The target was an ArsR family transcriptional regulator from Rhodocyclales.

Target sequence: MEPPVAHRQEEINTLPCADERVSEAVASLQDDLDAGLFKALSDPTRLRIVSILVKHGRLSIAEITAHCPQDRSVVSRHLKHLREQGIVTHLKDGRFSYYELDGFEIMRRLQRILEQMSVLMRSCYPDAMRAFEAESASRCVATSRSSPEHA

Starting minibinder sequence: GVEEVIRAAEEVLESPDPSPSEILEALLELVKYFVSGEISPEEKLELFKLAHELFRALLESAKQ

Computed backbone of the complex, before any changes:
């Protein structure tokens, strides 16, 4: 039997989420959820192909297929999907055809997502975000061991 | 629910060698709940922390 008093304290510490930056951040996050990135990366075979390319770099379709249990036609279909979504780049060097991950673009999209989440946290939950940031910053300082002299 | 999403992310982070696909799946599901959430500020902060840890894990996976 614990009373619900703790919920009231949390609500008091929360600021309203009605500014334009919050609206833009929500829209951006929703676009990323609805865009092809989430769909492209939700398939286990496509994620395996991404992992292979992260680990090995630029590979031909034959080389990618050698790392997959699926046959070449299945791998080719997934590579087409990944290319259409901007996740892989198809490179031709004369007669040779290679694929490589656009890892910079993928990481940039993911980092943008994290930045938009940070905007929401700072705007809507500033006390929680301030505590998180203070804890992260104090890690280097707070390891002094001395109890009465905590900085 | 959000509790299942948090548990799944924690399982990925506790794995000694999580695949990039496992990390991405957990991260994307966290973002979904973070954006849509009728969840408490503490739950949003937890999702935020886990998202950063998953992103760091994905970067480590890319170095291999």
């Amino acid at each position: 039997m614990e009373p619900p008093v703790a919920h009231r304290q949390e609500e008091i510490n929360t600021l309203p989420c009605a500014d334009e930056r919050v609206s833009e951040a929500v829209a951006s996050l929703q676009d990323d959820l609805d865009a092809g990135l989430f769909k492209a990366l939700s398939d286990p075979t496509r994620l395996r192909i991404v992992s292979i390319l992260v680990k090995h770099g630029r590979l031909s379709i034959a080389e990618i297929t050698a790392h997959c249990p699926q046959d070449r036609s299945v791998v080719s279909r997934h590579l087409k999907h990944l290319r259409e979504q901007g996740i892989v780049t198809h490179l031709k060097d004369g007669r040779f055809s290679y694929y490589e991950l656009d890892g910079f673009e993928i990481m940039r999209r993911l980092q943008r997502i994290l930045e938009q989440m940070s905007v929401l946290m700072r705007s809507c939950y500033p006390d929680a975000m301030r505590a998180f940031e203070a804890e992260s910053a104090s890690r280097c300082v707070a390891t002094s061991r001395s109890s009465p002299e905590h900085a | 629910g959000v509790e299942e999403v948090i548990r799944a992310a924690e399982e990925v982070l506790e794995s000694p060698d999580p695949s990039p696909s496992e990390i991405l799946e957990a991260l994307l599901e966290l973002v979904k709940y973070f954006v849509s959430g009728e969840i408490s500020p503490e739950e949003k902060l937890e999702l935020f922390k886990l998202a950063h840890e998953l992103f760091r894990a994905l970067l480590e996976s890319a170095k291999q």

Nothing was measured in the laboratory; all structures and effects on binding were computed.

## Design 1: position 55

Following mutation of binder Phe55 to Tyr, the target was predicted to be bound far better than by the starting design, and the variant became the reference for comparison. Both rings lay against target Met107, Leu110, Gln111 and Leu114. The added hydroxyl may have suited the polar Gln111 beside this hydrophobic patch, but the unchanged contacts did not explain so large a gain.

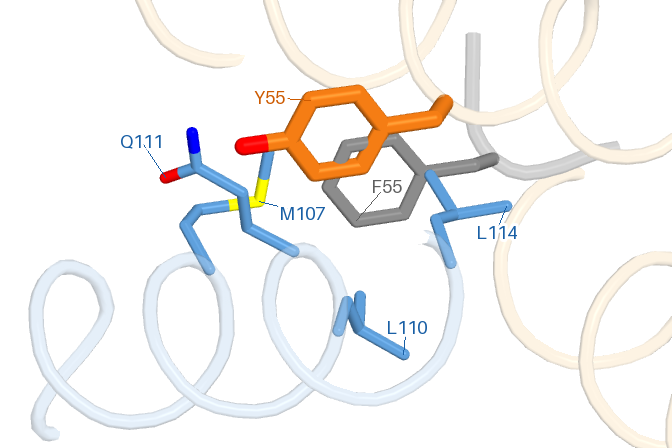
Binder Phe55 to Tyr, with the old side chain in gray, the new one in orange, and target Met107, Leu110, Gln111 and Leu114 in blue. Throughout, dashed lines are the polar contacts of just the one model drawn; a bond that most other predictions lack is treated as absent in the text.

## Design 2: position 34

With Phe34 mutated to Leu, the binder's predicted affinity fell sharply. Phe34 had rested on target Met117, Leu120 and Met121, whereas the variant could not be placed reliably on the target. Leucine, although hydrophobic, may have covered this patch less well than a broad ring. The reference was kept.

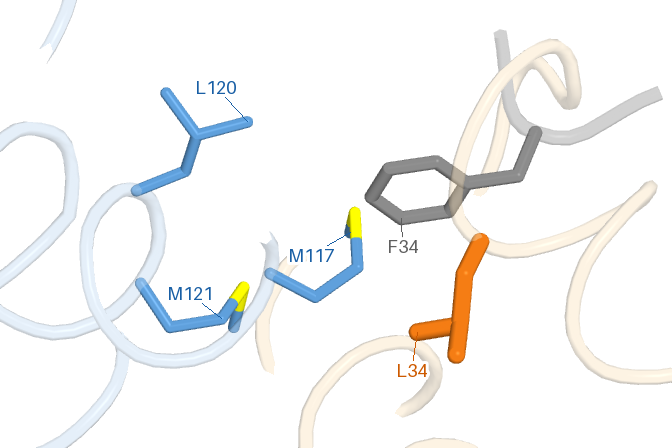
Binder Phe34 to Leu, with target Met117, Leu120 and Met121.

## Design 3: positions 34, 48 and 51

The binder variant carrying Phe34 to Tyr, Phe48 to Arg and Ala51 to Gly showed greatly reduced predicted binding and was dropped. The original residues all touched target Met117, and both rings also met Met121. No dependable binding arrangement emerged for the variant. A hydroxyl or a charge may have been costly among these methionines, and glycine may have loosened the helix, but the effects could not be separated.

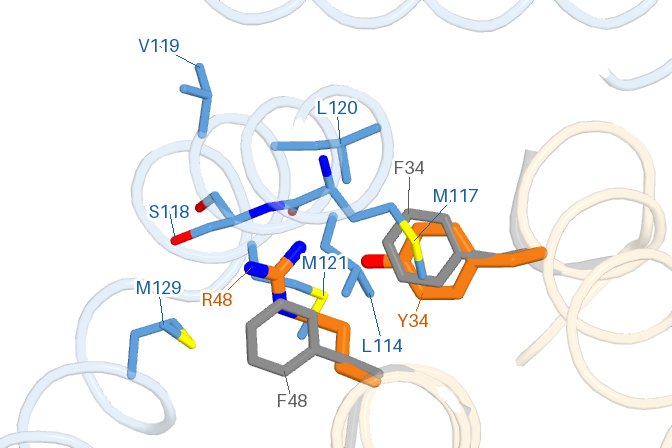
Binder Phe48 to Arg and Phe34 to Tyr, overlaid on the earlier design's pose, with target residues including Met117, Leu120 and Met121.

## Design 4: positions 20, 36 and 62

Pro20 to Val, Ser36 to Tyr and Ala62 to Phe in the binder gave a design expected to bind better, and it became the reference. Val20 touched target Val54, as proline had. Ser36 and Ala62 had made no stable contact, but Tyr36 lay against target Gln30 and Leu33 and hydrogen-bonded to Asp34, while Phe62 reached target Val54, Leu101, Gly103 and Met107. Binder Ser21 also gained a backbone hydrogen bond with target Ser51. The larger side chains plausibly helped by extending the interface, although no mutation was tested alone.

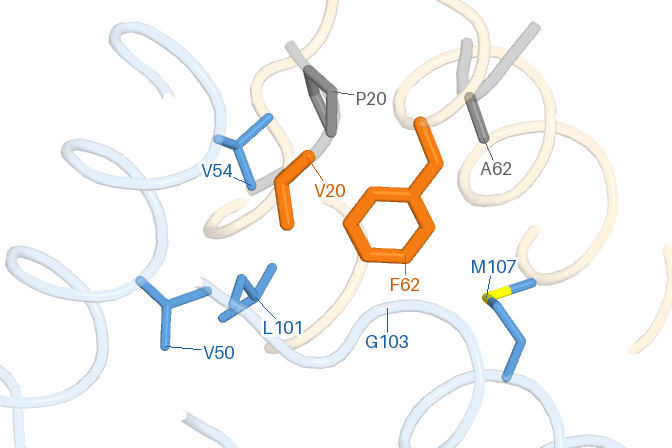
Binder Ala62 to Phe and Pro20 to Val, with target Val50, Val54, Leu101, Gly103 and Met107.

## Design 5: positions 21, 34 and 62

After mutation of binder Ser21 to Gly, Phe34 to Leu and Phe62 to Leu, the target was predicted to be bound far worse than by the reference, which was retained. Gly21 kept the backbone hydrogen bond with target Ser51 but lost the side-chain bond and the contact with target Leu47. Leu62 touched target Val54 and Met107 but no longer Leu101 or Gly103. Leu34 preserved the ring's partners, yet its effect alone in design 2 made it a likely contributor.

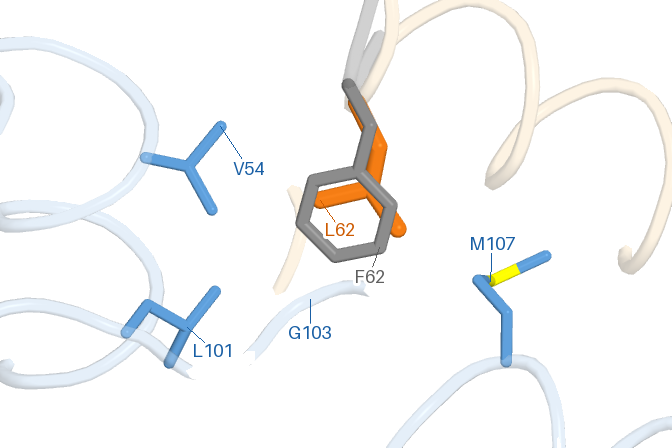
Binder Phe62 to Leu, with target Val54, Leu101, Gly103 and Met107.

## Design 6: position 24

With Leu24 mutated to Ile, the binder's computed affinity stayed about the same, and the mutation was not adopted. Both isomers contacted target Leu41 and Leu47, suggesting that this hydrophobic site was indifferent to where the side chain branched.

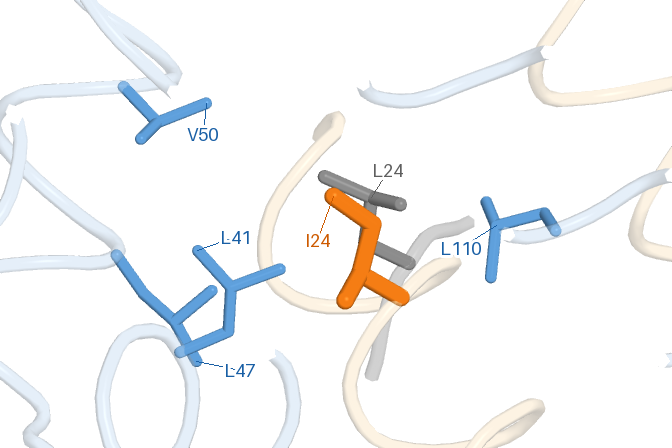
Binder Leu24 to Ile, with target Leu41, Leu47, Val50 and Leu110.

## Design 7: positions 24, 32 and 45

The binder variant with Leu24 to Phe, Lys32 to Glu and Leu45 to Trp showed essentially unchanged predicted binding. Phe24 added target Val50, Ile106 and Leu110 to leucine's contacts, and Trp45 added target Met129, while binder Ser21 lost target Leu47. Residue 32 only grazed target Leu33 with either charge. Wider contact thus brought no net benefit, and the reference stood.

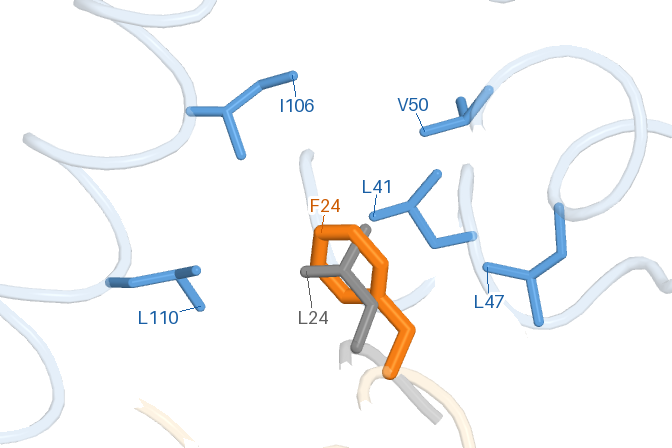
Binder Leu24 to Phe, with target Leu41, Leu47, Val50, Ile106 and Leu110.

## Design 8: positions 24, 28 and 51

Leu24 to Ile, Leu28 to Lys and Ala51 to Ser in the binder yielded a better predicted binder, which became the reference. Ile24 kept target Leu41 and Leu47, and binder Ser51 kept target Met117. Lys28 gave up target Leu41 but stayed on Phe38, plausibly through its hydrocarbon stem. Elsewhere, binder Val31, Phe34 and Val35 gained contact with target Met117, Leu29 and Gln30, respectively, suggesting a small shift in seating. Because Ile24 alone had been neutral, the gain probably involved at least one of the other mutations.

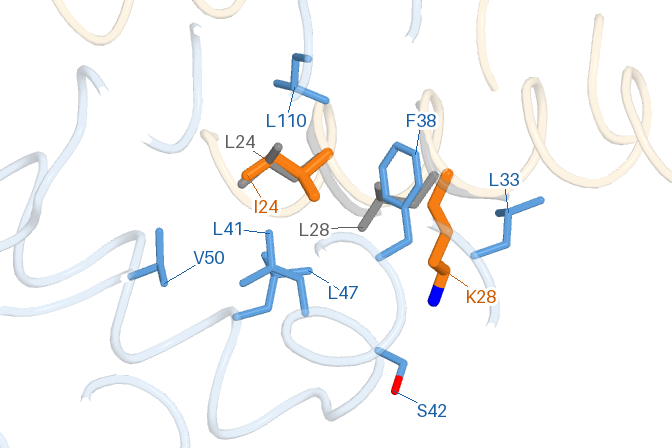
Binder Leu24 to Ile and Leu28 to Lys, with target residues including Phe38, Leu41 and Leu47.

## Design 9: positions 25, 35 and 58

Following mutation of binder Glu25 to Ile, Val35 to Ile and Leu58 to Val, the target was expected to be bound about as well as by the reference, which was kept. Ile25 settled on target Leu47, which glutamate had only brushed. Ile35 lost target Leu33, and Val58 added target Leu110. Binder Tyr36 gained a hydrogen bond to target Gln30, and binder Lys49 a salt bridge to target Glu135. However, binder Leu27 parted from target Leu110, and binder Val31 from target Ile113 and Met117, so gains and losses may have cancelled.

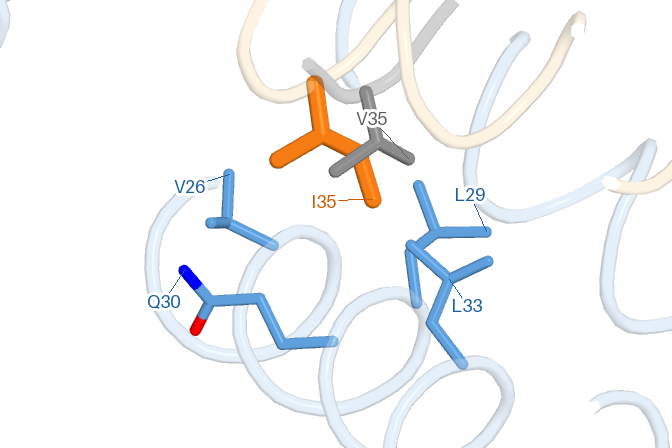
Binder Val35 to Ile, with target Val26, Leu29, Gln30 and Leu33.

## Design 10: positions 27, 48 and 49

With Leu27 mutated to Ala, Phe48 to Tyr and Lys49 to Tyr, the binder's modelled affinity hardly moved, and the reference remained. The short Ala27 kept target Phe38 but lost Leu110. Tyr48 retained phenylalanine's contacts and added target Phe132, which residue 49 touched before and after. Either each mutation was tolerated, or extra aromatic packing offset the loss.

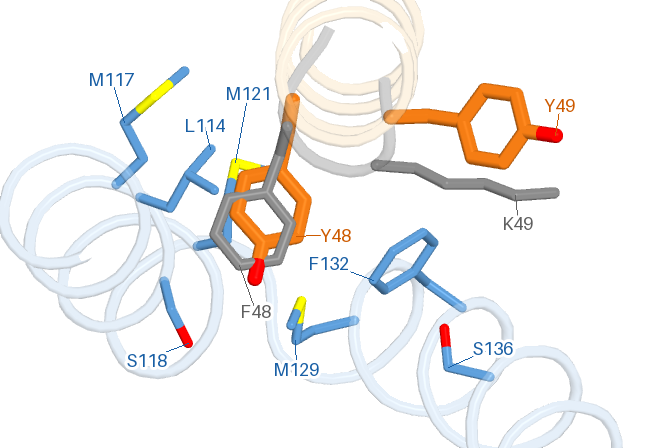
Binder Phe48 to Tyr and Lys49 to Tyr, with target residues including Met117, Met121, Met129 and Phe132.

## Design 11: positions 27, 41 and 62

The binder variant with Leu27 to Asn, Pro41 to Tyr and Phe62 to Trp showed reduced predicted binding and was discarded. Asn27 kept target Phe38 but lost Leu110, Tyr41 stayed on target Tyr125, and Trp62 retained phenylalanine's partners. Binder Ile24 lost target Leu47, while binder Phe48 gained target Leu114. Design 10 had also lost the Leu110 contact without net harm, so asparagine's polarity at a hydrophobic site or the bulk of the new rings seemed likelier causes.

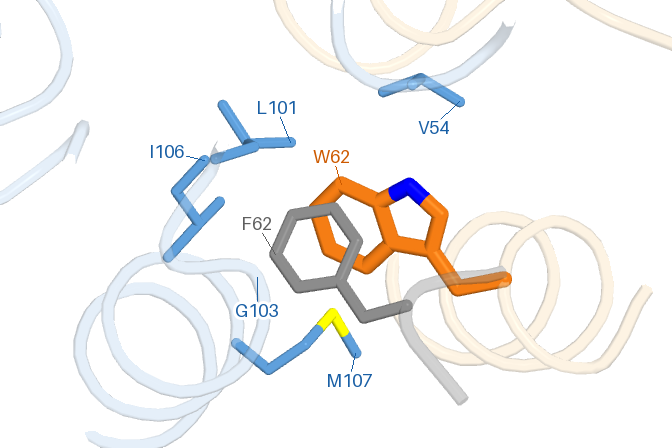
Binder Phe62 to Trp, with target Val54, Leu101, Gly103, Ile106 and Met107.

## Design 12: position 44

Lys44 to Arg in the binder gave a design predicted to be on par with the reference, and it was not carried forward. Arginine kept lysine's contact with target Tyr125, hydrogen-bonded to it and reached target Met121. The new bond may merely have replaced bonds to water.

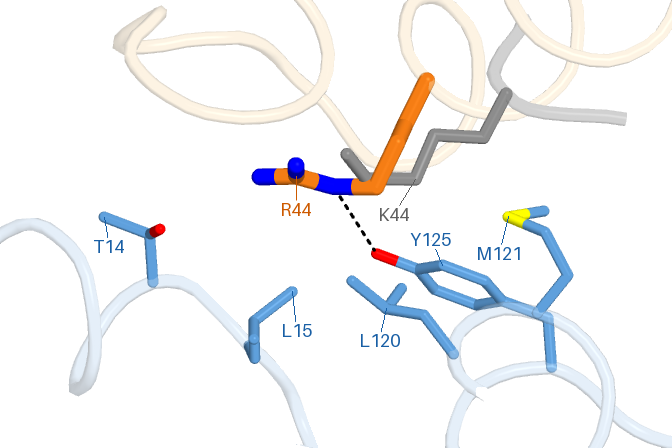
Binder Lys44 to Arg, with target residues including Met121 and Tyr125.

## Design 13: position 40

After mutation of binder Ser40 to Asn, the target was predicted to be bound about as well as before. Neither polar residue made lasting contact with the target from this loop position, and the reference was unchanged.

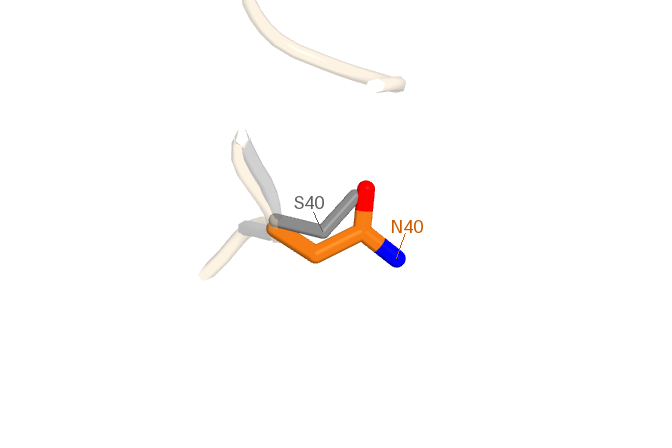
Binder Ser40 to Asn, with no target residue close enough to be drawn.

## Design 14: positions 20, 31 and 45

With Val20 mutated to Leu, Val31 to Phe and Leu45 to Phe, the binder's predicted affinity declined, and the reference was kept. Leu20 exchanged target Ser51 for Val50, Phe45 added target Ala128 and Met129, and binder Leu27 lost target Leu110. Phe31 touched target Leu33, Phe38, Ile113 and Met117, just as the much smaller valine had. Crowding there was a possible cause, although the contacts did not establish it.

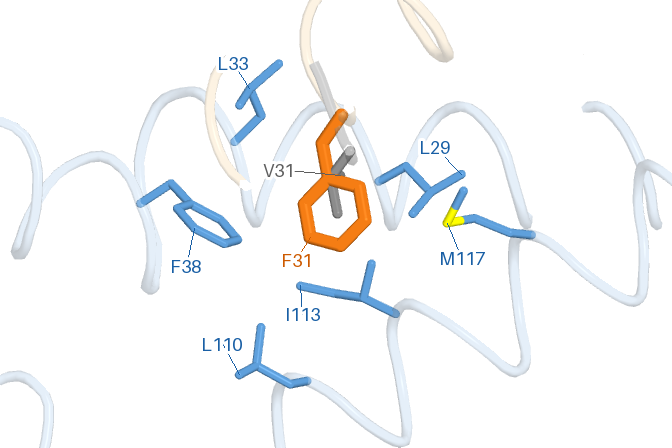
Binder Val31 to Phe, with target residues including Leu33, Phe38, Ile113 and Met117.

## Design 15: position 22

The binder's Glu22 to Asp variant showed about the same computed binding and was not adopted. The mutation shortened an acidic side chain on the second helix, and neither form engaged the target consistently.

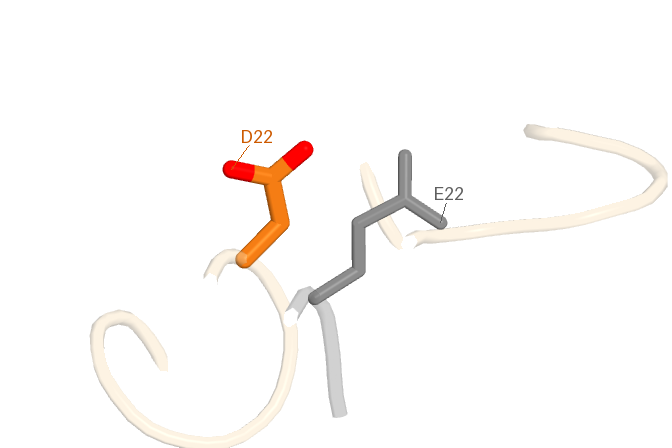
Binder Glu22 to Asp, with no target residue near enough to be shown.

## Design 16: positions 28, 36 and 48

Lys28 to Ile, Tyr36 to Phe and Phe48 to Gln in the binder gave a design expected to roughly match the reference, which was retained. Ile28 kept target Phe38 and added Leu41 and Ser42. Phe36 stayed on target Gln30 and Leu33 but, lacking a hydroxyl, lost the hydrogen bond to Asp34. Gln48 only skimmed target Met117, Ser118, Met121 and Met129, where the ring had packed, and binder Val31 lost target Met117. The added packing of Ile28 may have compensated, or the lost contacts may have mattered little.

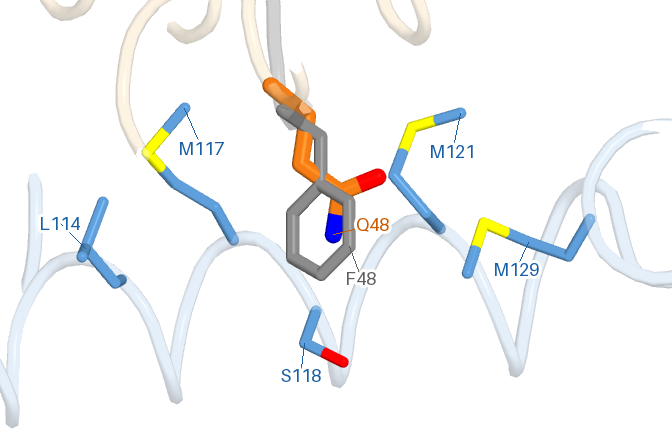
Binder Phe48 to Gln, with target Leu114, Met117, Ser118, Met121 and Met129.

## Final design and preferences of the target

Design 8 was the best overall and was predicted to bind far better than the starting binder. It carried Pro20 to Val, Leu24 to Ile, Leu28 to Lys, Ser36 to Tyr, Ala51 to Ser, Phe55 to Tyr and Ala62 to Phe, and its interface was modelled with confidence.

Final sequence: GVEEVIRAAEEVLESPDPSVSEIIEALKELVKYFVYGEISPEEKLELFKLSHELYRALLESFKQ

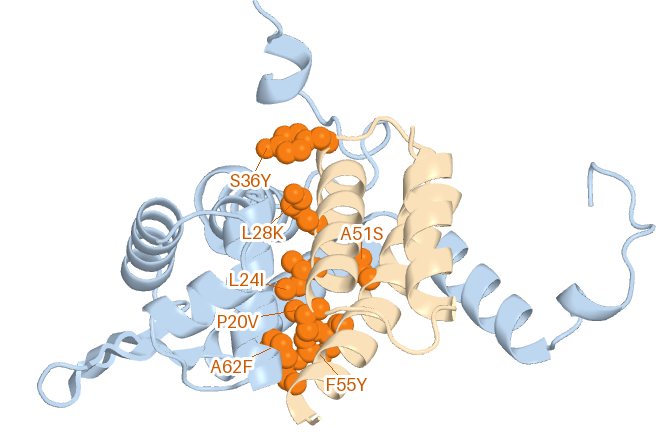
The final complex, with the target in pale blue, the binder in pale orange and side chains that differ from the start as orange spheres.

The predictions favored a largely hydrophobic face on the binder's second and third helices, with aromatic rings against the target's methionines and leucines. Single mutations gave the clearest support to binder Tyr55, against target Met107, Leu110, Gln111 and Leu114, and binder Phe34, against target Met117, Leu120 and Met121. Binder Phe62, near target Val54 and Leu101, and binder Tyr36, near target Asp34, were favored only within combinations, as were binder Val20, Lys28 and Ser51. Aliphatic residues at binder positions 24, 27, 31, 35, 45, 58 and 59 filled out the face alongside Phe48, and position 24 accepted either Leu or Ile.

The predictions argued most directly against leucine at binder position 34. With less certainty about the cause, they disfavored combinations that gave the binder glycine at 21 or 51, arginine at 48, asparagine at 27, phenylalanine at 31 or a replacement for Phe62. Conservative mutations outside the interface offered no predicted gain, and added contacts did not reliably bring one.